The target is a DUF2442 domain-containing protein from Selenomonas.

Target sequence: MLSIKINKVIPMDDMKLLVFFENGSVKQFDVGALSKDCPEFEVLRDPAIFQCVEVEPGGYGIAWNDELDCSEGELWENSIDISSK

Starting nanobody, numbered sequentially along the chain: EVQLVESGGGLVQPGGSLTLSCAASGSISGAELLAWYRQAPGKKRELVAGILWDDQIFYMDSVKGRFTISRDNAKNSVYLQMNSLRAEDTAVYYCTATTGNDGPYVYLRYWGQGTLVTVSS

Predicted starting complex, target first:
Amino acid sequence: MLSIKINKVIPMDDMKLLVFFENGSVKQFDVGALSKDCPEFEVLRDPAIFQCVEVEPGGYGIAWNDELDCSEGELWENSIDISSK
Amino acid sequence: EVQLVESGGGLVQPGGSLTLSCAASGSISGAELLAWYRQAPGKKRELVAGILWDDQIFYMDSVKGRFTISRDNAKNSVYLQMNSLRAEDTAVYYCTATTGNDGPYVYLRYWGQGTLVTVSS
Repeated sequence: MLSIKINKVIPMDDMKLLVFFENGSVKQFDVGALSKDCPEFEVLRDPAIFQCVEVEPGGYGIAWNDELDCSEGELWENSIDISSK
Repeated sequence: EVQLVESGGGLVQPGGSLTLSCAASGSISGAELLAWYRQAPGKKRELVAGILWDDQIFYMDSVKGRFTISRDNAKNSVYLQMNSLRAEDTAVYYCTATTGNDGPYVYLRYWGQGTLVTVSS
């Protein structure tokens, strides 16, 4: 399966992310739902940590710090599509 | 700091239309995201539509085809045209602006006080 690189990520309200892929797709990812299944993500309930998300070099994932990241594939497969105009 | 004030909410019948306006106290031309959220009673706030820094527009599927977001940078205003309204569109609608700050990887989000839209026969 070909990997779609991430262009930009914007932290949103309620532990959600807007994820912008190089192919023009925009998706919403629910980190809050992820944290329920993965306790290591509970620290992201702190907005000061959550807002620090950035796209990793190369566009193959996002990271909040050295310990917490999420791959482009996980974001692509587990996000809700948002239609562009 | 940017202050946002929503207006245009009201009572409307199903199938009706409303235009919401959001006036900003400062420039919104550089915002990373301009968006509308809504919150129905007893539910979490949800994203409705947005305009990105590069003018790309997006809508959640529940409103696509019925709602239109736009902006007027000269008036520092954002608009939401709502057509074909349904009972499930009843909510308080909030305008938001997401901006970067002087530090890397820090986003600031400003919220209006909200304007109530009630869709009822």

All structures and binding outcomes here are computed, and none has been measured.

The first variant is I57T+Y107W+R109M. In the starting binder, I57 grazes target S84 and K85, Y107 rests on target P11, and R109 hydrogen-bonds to the target P11 backbone and lies against target M12. The combination is predicted to strengthen binding and becomes the template, the design that receives further changes. W107, in CDR3, covers target I10, P11 and Q51 and hydrogen-bonds to the backbones of target Q51 and V53, while T57 and M109 make only faint contact. The larger ring is the likeliest contributor, though it is not tested alone.

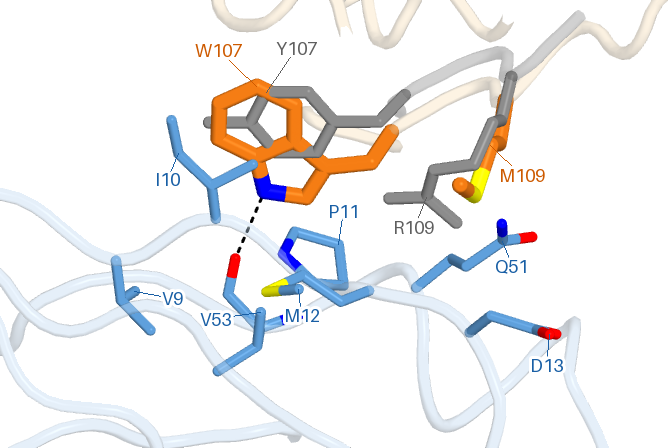
Y107W+R109M near target I10, P11, M12 and Q51, with old side chains gray, new ones orange and target residues blue. Throughout, dashed lines are the polar contacts of just the one model drawn; the text follows the consensus of the predictions, so the two can differ.

Y105R+V106R+M109L alters CDR3, where Y105 has no stable partner, V106 sits on target C52, and M109 brushes target D13 and Q51. Predicted binding is about the same, so the template stays. R105 reaches target A48 and Q51, and R106 adds a backbone hydrogen bond with target Q51 and a salt bridge with target E54. L109 remains peripheral. The added contacts bring no evident net benefit.

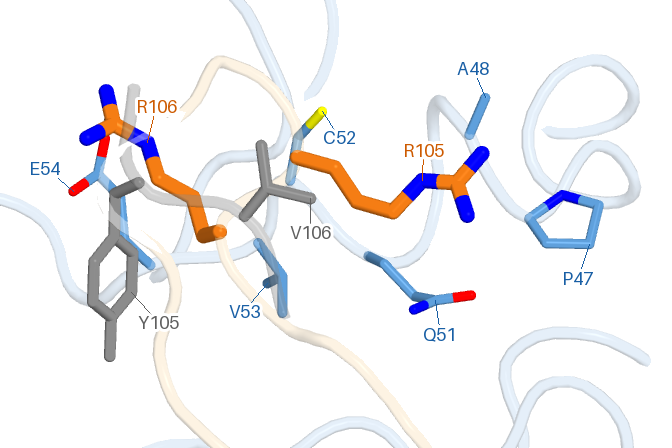
Y105R+V106R beside target A48, Q51, C52 and E54.

Q56T+V106H+W107I+M109T replaces the lightly engaged Q56 and M109, along with V106 on target C52 and W107 on target I10, P11 and Q51. It underperforms by a wide margin in silico and is dropped. The model cannot place the binder reliably, so no new contacts can be read. Loss of the tryptophan is one plausible cause among the four changes.

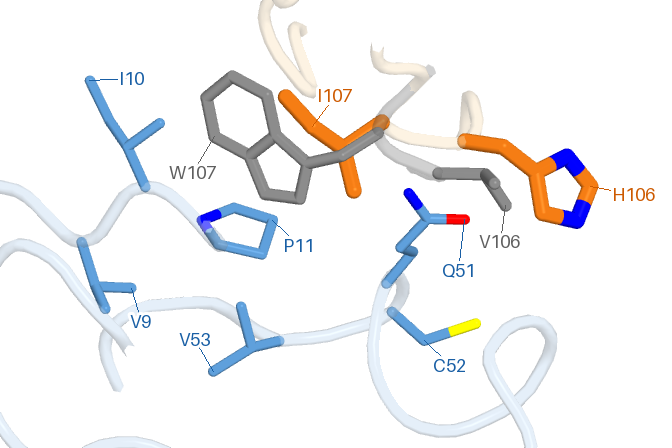
V106H+W107I laid onto the template's pose, near target I10, P11, Q51 and C52.

E32D+Y105R shortens the CDR1 acid that pairs with target K8 and replaces the unengaged Y105. The variant is level with the template in silico and is not kept. D32 preserves the salt bridge, R105 meets target C52, and binder W53 leaves target K8. Either acid seems able to serve this lysine.

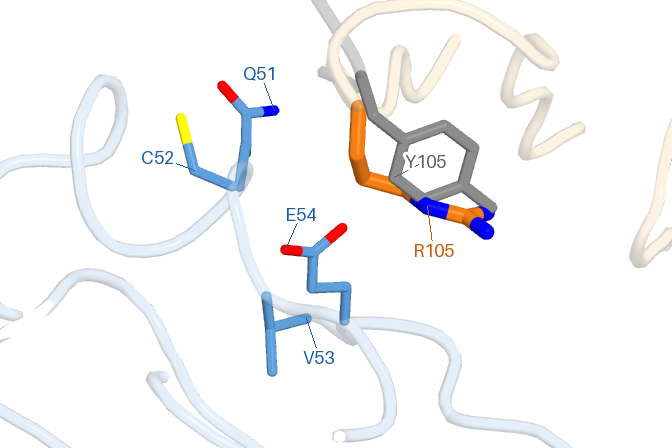
Y105R beside target Q51, C52, V53 and E54.

In CDR2, L52I+Q56A changes a leucine lying on target F20 and a glutamine skimming target G24, V26 and S84. Predicted binding hardly moves, and the template stands. I52 still meets target F20, while A56 has no lasting contact. This suggests that the leucine isomer fits and that the glutamine contributes little here.

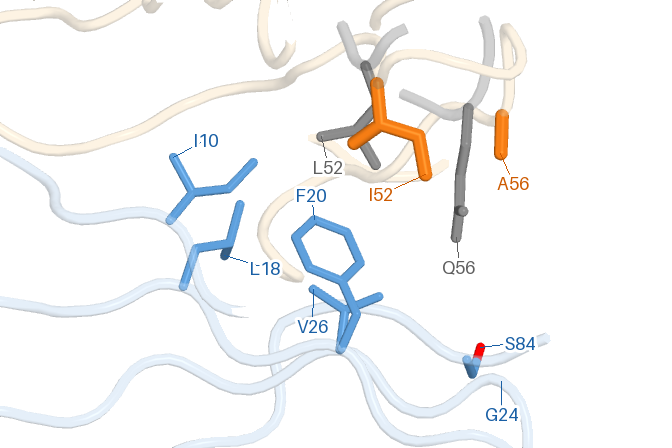
L52I+Q56A near target F20, G24, V26 and S84.

F58D+Y105F changes F58, which nestles against target L18 and I82, and the free Y105. It is predicted to weaken binding sharply and is discarded. No dependable binding geometry emerges. Burying a charge against two hydrophobic side chains is usually costly, which makes F58D the more likely cause.

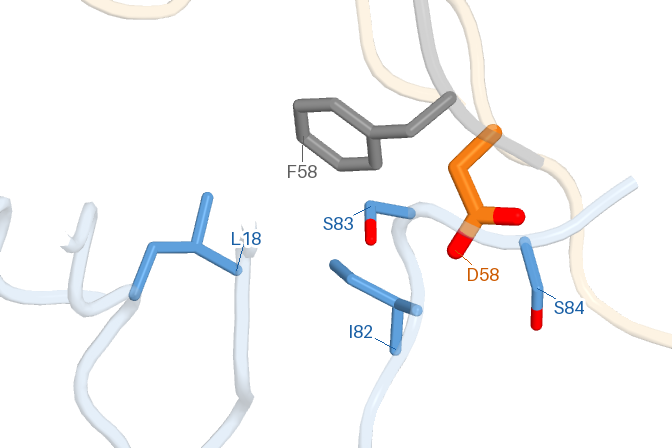
F58D beside target L18, I82, S83 and S84.

Y105R+V106R again replaces the unengaged Y105 and the V106 on target C52, this time with M109 retained. The pair outperforms the template in silico and is carried forward. R105 lies on target A48 and Q51, while R106 keeps target C52, bonds to the target Q51 backbone and pairs with target E54. Elsewhere, binder W53 gains target I10 and F20, and binder L33 takes over target M12 from binder L47. Positive charge probably suits the nearby acid. The earlier tie suggests that M109L offset the gain, although its contacts do not show how.

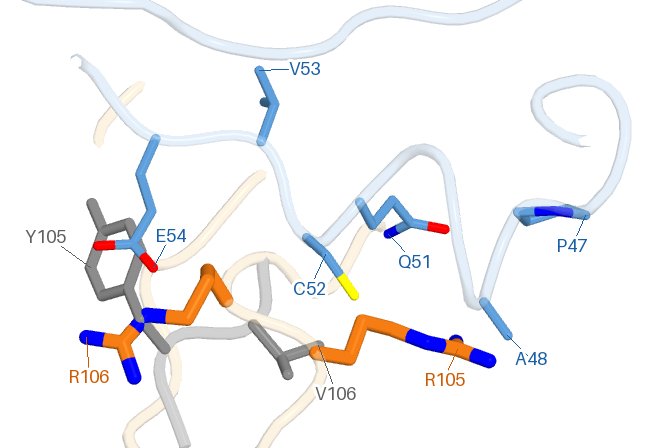
Y105R+V106R with target A48, Q51, C52 and E54.

W53Y+R105Y changes W53, now on target K8, I10 and F20, and R105, on target A48 and Q51. It is predicted to weaken binding, and the template is retained. Y53 has no stable contact, Y105 holds only target A48, and binder R106 loses its salt bridge to target E54. Losses in either loop could account for the decline.

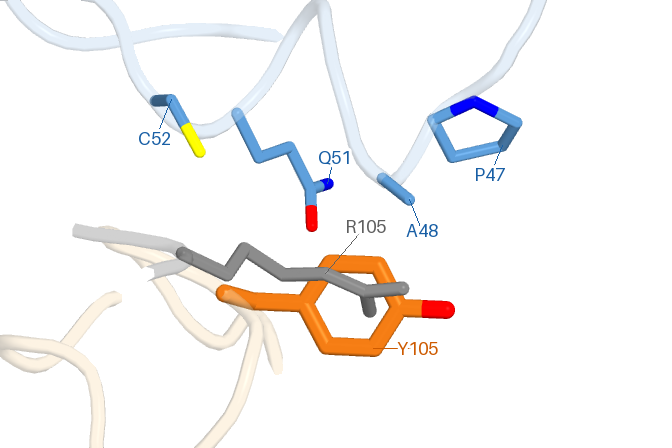
R105Y near target P47, A48, Q51 and C52.

Next is L52T+T98S+T99V+G100Y. L52 contacts target F20, T98 grazes target I10 and P11, and T99 and G100 have no regular partners. This variant outperforms in silico and becomes the template. Y100 hydrogen-bonds to target E54, T52 keeps target F20, S98 stays marginal and V99 stays free. Binder Y37, L47 and F58 gain target M12, L18 and F20 respectively, while W53 loses its packing. The new hydrogen bond and the redistributed hydrophobic contact may both help.

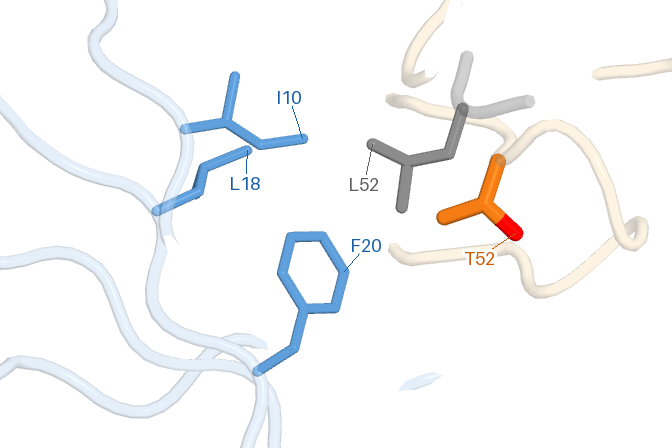
L52T beside target I10, L18 and F20.

L33W+T52I+Y59E+S98G changes L33 on target I10 and M12, T52 on target F20, Y59 with its backbone bond to target S83, and the marginal S98. Binding is predicted to weaken greatly, so none is kept. W33 extends to target L18 and I52 holds target F20, but E59 loses the backbone bond and G98 makes no stable contact. Binder W107 also loses its bond to target V53, and binder M109 leaves target M12. Bulk at position 33 may disturb the seating of CDR3, though the changes cannot be separated.

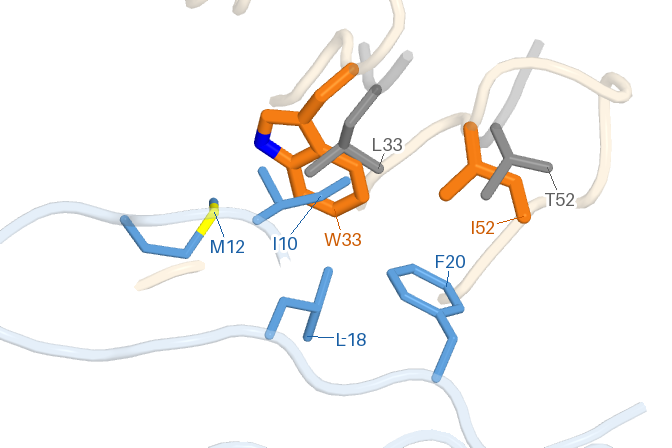
L33W+T52I near target I10, M12, L18 and F20.

M109F changes only the methionine, which in this template rests on target M12. It underperforms in silico and is set aside. F109 moves onto target P11, and binder W107 loses its hydrogen bonds to target Q51 and V53. The rigid ring appears to displace the loop where flexible methionine fits.

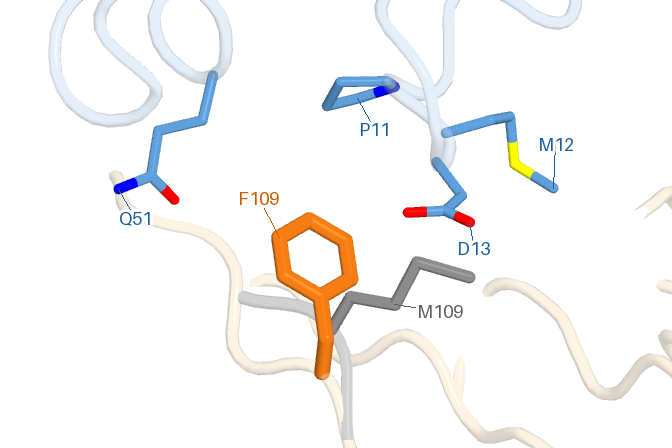
M109F beside target P11, M12, D13 and Q51.

Y59I+W107L puts aliphatic residues in place of Y59, backbone-bonded to target S83, and W107, spread over target I10, P11 and Q51. The pair is predicted to weaken binding and is not adopted. I59 only brushes target I82 and S84. L107 retains target I10 and P11 without the tryptophan's hydrogen bonds, and binder Y100 loses its bond to target E54. Hydrophobic contact alone seems an incomplete substitute.

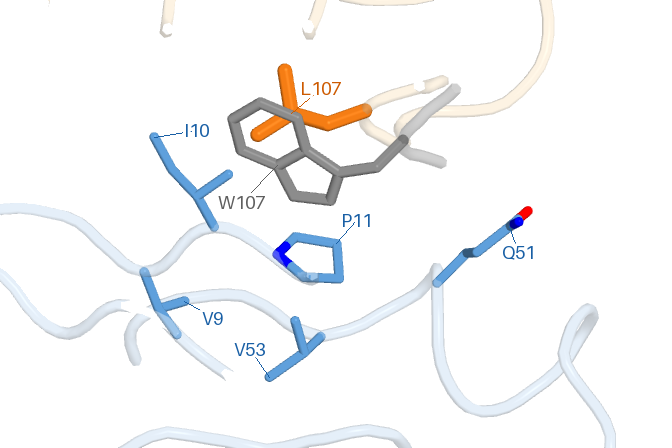
W107L near target I10, P11, Q51 and V53.

W53N+D54E alters CDR2, where W53 now only grazes target K8 and D54 has no stable partner. The variant outperforms in silico and takes over as the template. N53 hydrogen-bonds to target K8, while binder E54 remains free. Binder T57 and K64 gain hydrogen bonds to target S84 and S83 respectively, as Y59 loses its own to target S83. A small polar group plausibly suits the lysine better than a loosely placed ring, though D54E may contribute too.

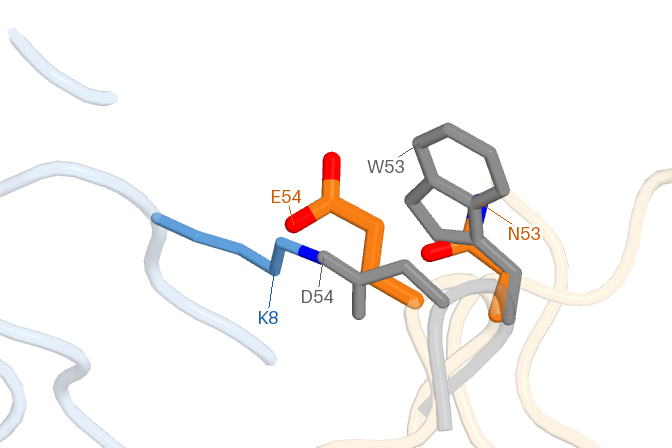
W53N+D54E beside target K8.

N53D+Y59A changes the asparagine bonded to target K8 and a tyrosine now in light contact with target I82 and S84. Predicted binding is essentially unchanged, as is the template. D53 forms a salt bridge with target K8, and A59 skims target I82. Unless the effects cancel, the charge adds little and the tyrosine ring is dispensable here.

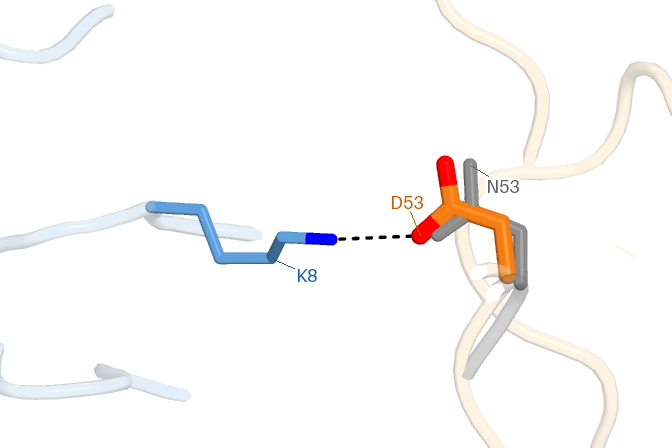
N53D beside target K8.

N53W+R106I+W107V replaces N53 on target K8, R106, now only brushing target Q51 and C52, and W107 on target I10, P11 and Q51. It underperforms heavily in silico and is dropped. W53 finds no stable partner, V107 keeps only target P11, and binder Y100 loses its bond to target E54. I106 settles on target Q51 and C52, and binder E54 pairs with target K8, but these gains apparently cannot cover the losses.

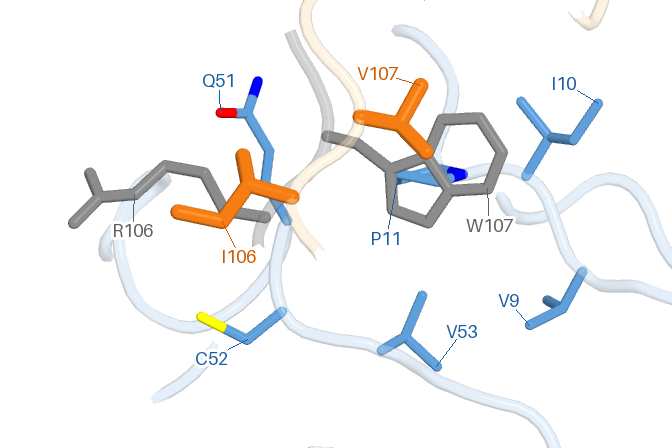
R106I+W107V near target I10, P11, Q51 and C52.

R106S+W107I changes the same two CDR3 residues, the arginine lightly touching target Q51 and C52 and the tryptophan spanning target I10, P11 and Q51. It is predicted to weaken binding, leaving the template in place. S106 contacts target Q51 and C52. I107 keeps target P11 and the backbone bond to target Q51 but loses target I10 and V53, and the bond from binder Y100 to target E54 goes again. Isoleucine lacks the indole's reach and hydrogen-bond donor, which probably matters.

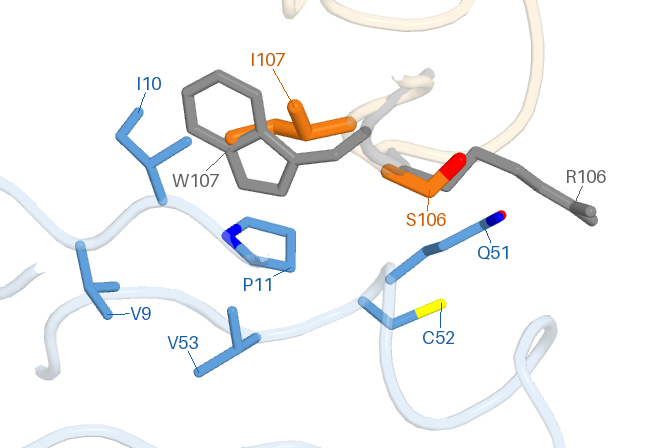
R106S+W107I near target I10, P11, Q51 and V53.

Y59W enlarges the CDR2 tyrosine that grazes target I82 and S84. This single change is predicted to strengthen binding and enters the template. W59 lies along target S83, S84 and K85 and restores the backbone bond with target S83. Binder T57 shifts its backbone bond to target K85, binder K64 releases target S83, and binder L47 gains target M12 and L18. The broad ring likely helps hold the target's C-terminal stretch against CDR2.

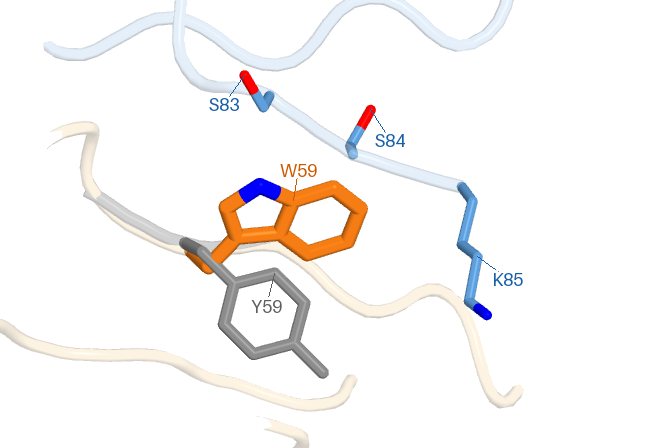
Y59W beside target S83, S84 and K85.

N53D+W59T changes the asparagine on target K8 and the tryptophan along target S83 to K85. It underperforms in silico and is not kept. D53 again forms a salt bridge with target K8, but T59 only skims target I82 and S84, and the backbone pairing with target S83 and K85 is lost. Since N53D was tolerated alongside Y59A, removal of the tryptophan is the likelier cause.

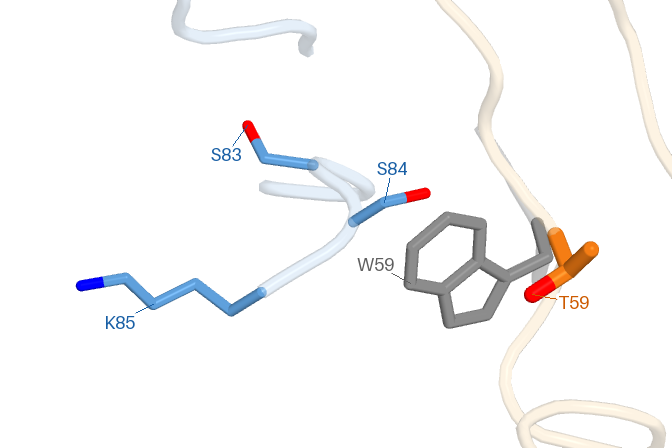
W59T beside target S83, S84 and K85.

The best design overall is the template that gained Y59W, and it far outperforms the starting nanobody in silico, with a confidently modelled interface. It carries L52T+W53N+D54E+I57T+Y59W+T98S+T99V+G100Y+Y105R+V106R+Y107W+R109M.

Final sequence: EVQLVESGGGLVQPGGSLTLSCAASGSISGAELLAWYRQAPGKKRELVAGITNEDQTFWMDSVKGRFTISRDNAKNSVYLQMNSLRAEDTAVYYCTASVYNDGPRRWLMYWGQGTLVTVSS

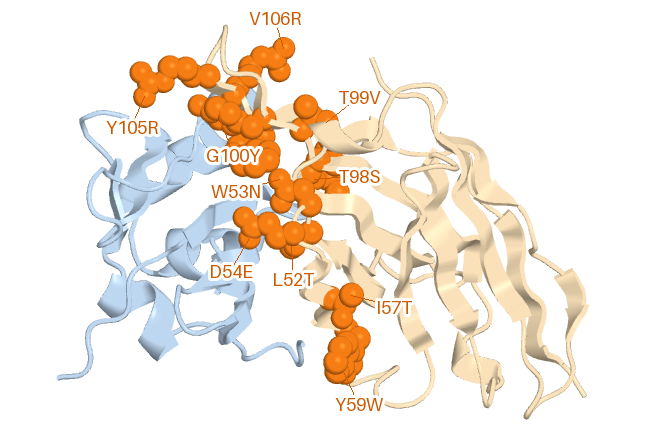
The whole final complex, with the target pale blue, the binder pale orange and side chains that differ from the start as orange spheres.

Against this target, the predictions favor broad aromatic contacts supported by backbone hydrogen bonds. Binder W107 covers target I10, P11 and Q51, binder W59 follows target S83 to K85, and binder F58 sits on target L18, F20 and I82. Binder L33, Y37, L47 and the flexible M109 surround target M12, while binder position 52 reaches target F20 with leucine, isoleucine or threonine.

Around this core, the predictions favor polar or oppositely charged partners for the target's charges. Target K8 takes an acid at binder 32 and a small polar residue at binder 53. Target D13 and D14 pair with framework R45 and K44. Target E54 suits binder Y100 and arginines at binder 105 and 106, with R105 making the salt bridge in the final model.

The predictions argue against smaller aliphatic residues at binder 107, phenylalanine at 109 and giving up the tryptophan at 59. A charge at binder 58 and a bulky ring at 33 also look worth avoiding. Of these warnings, only the one against M109F rests on a change made alone, although the single change Y59W supports keeping that tryptophan.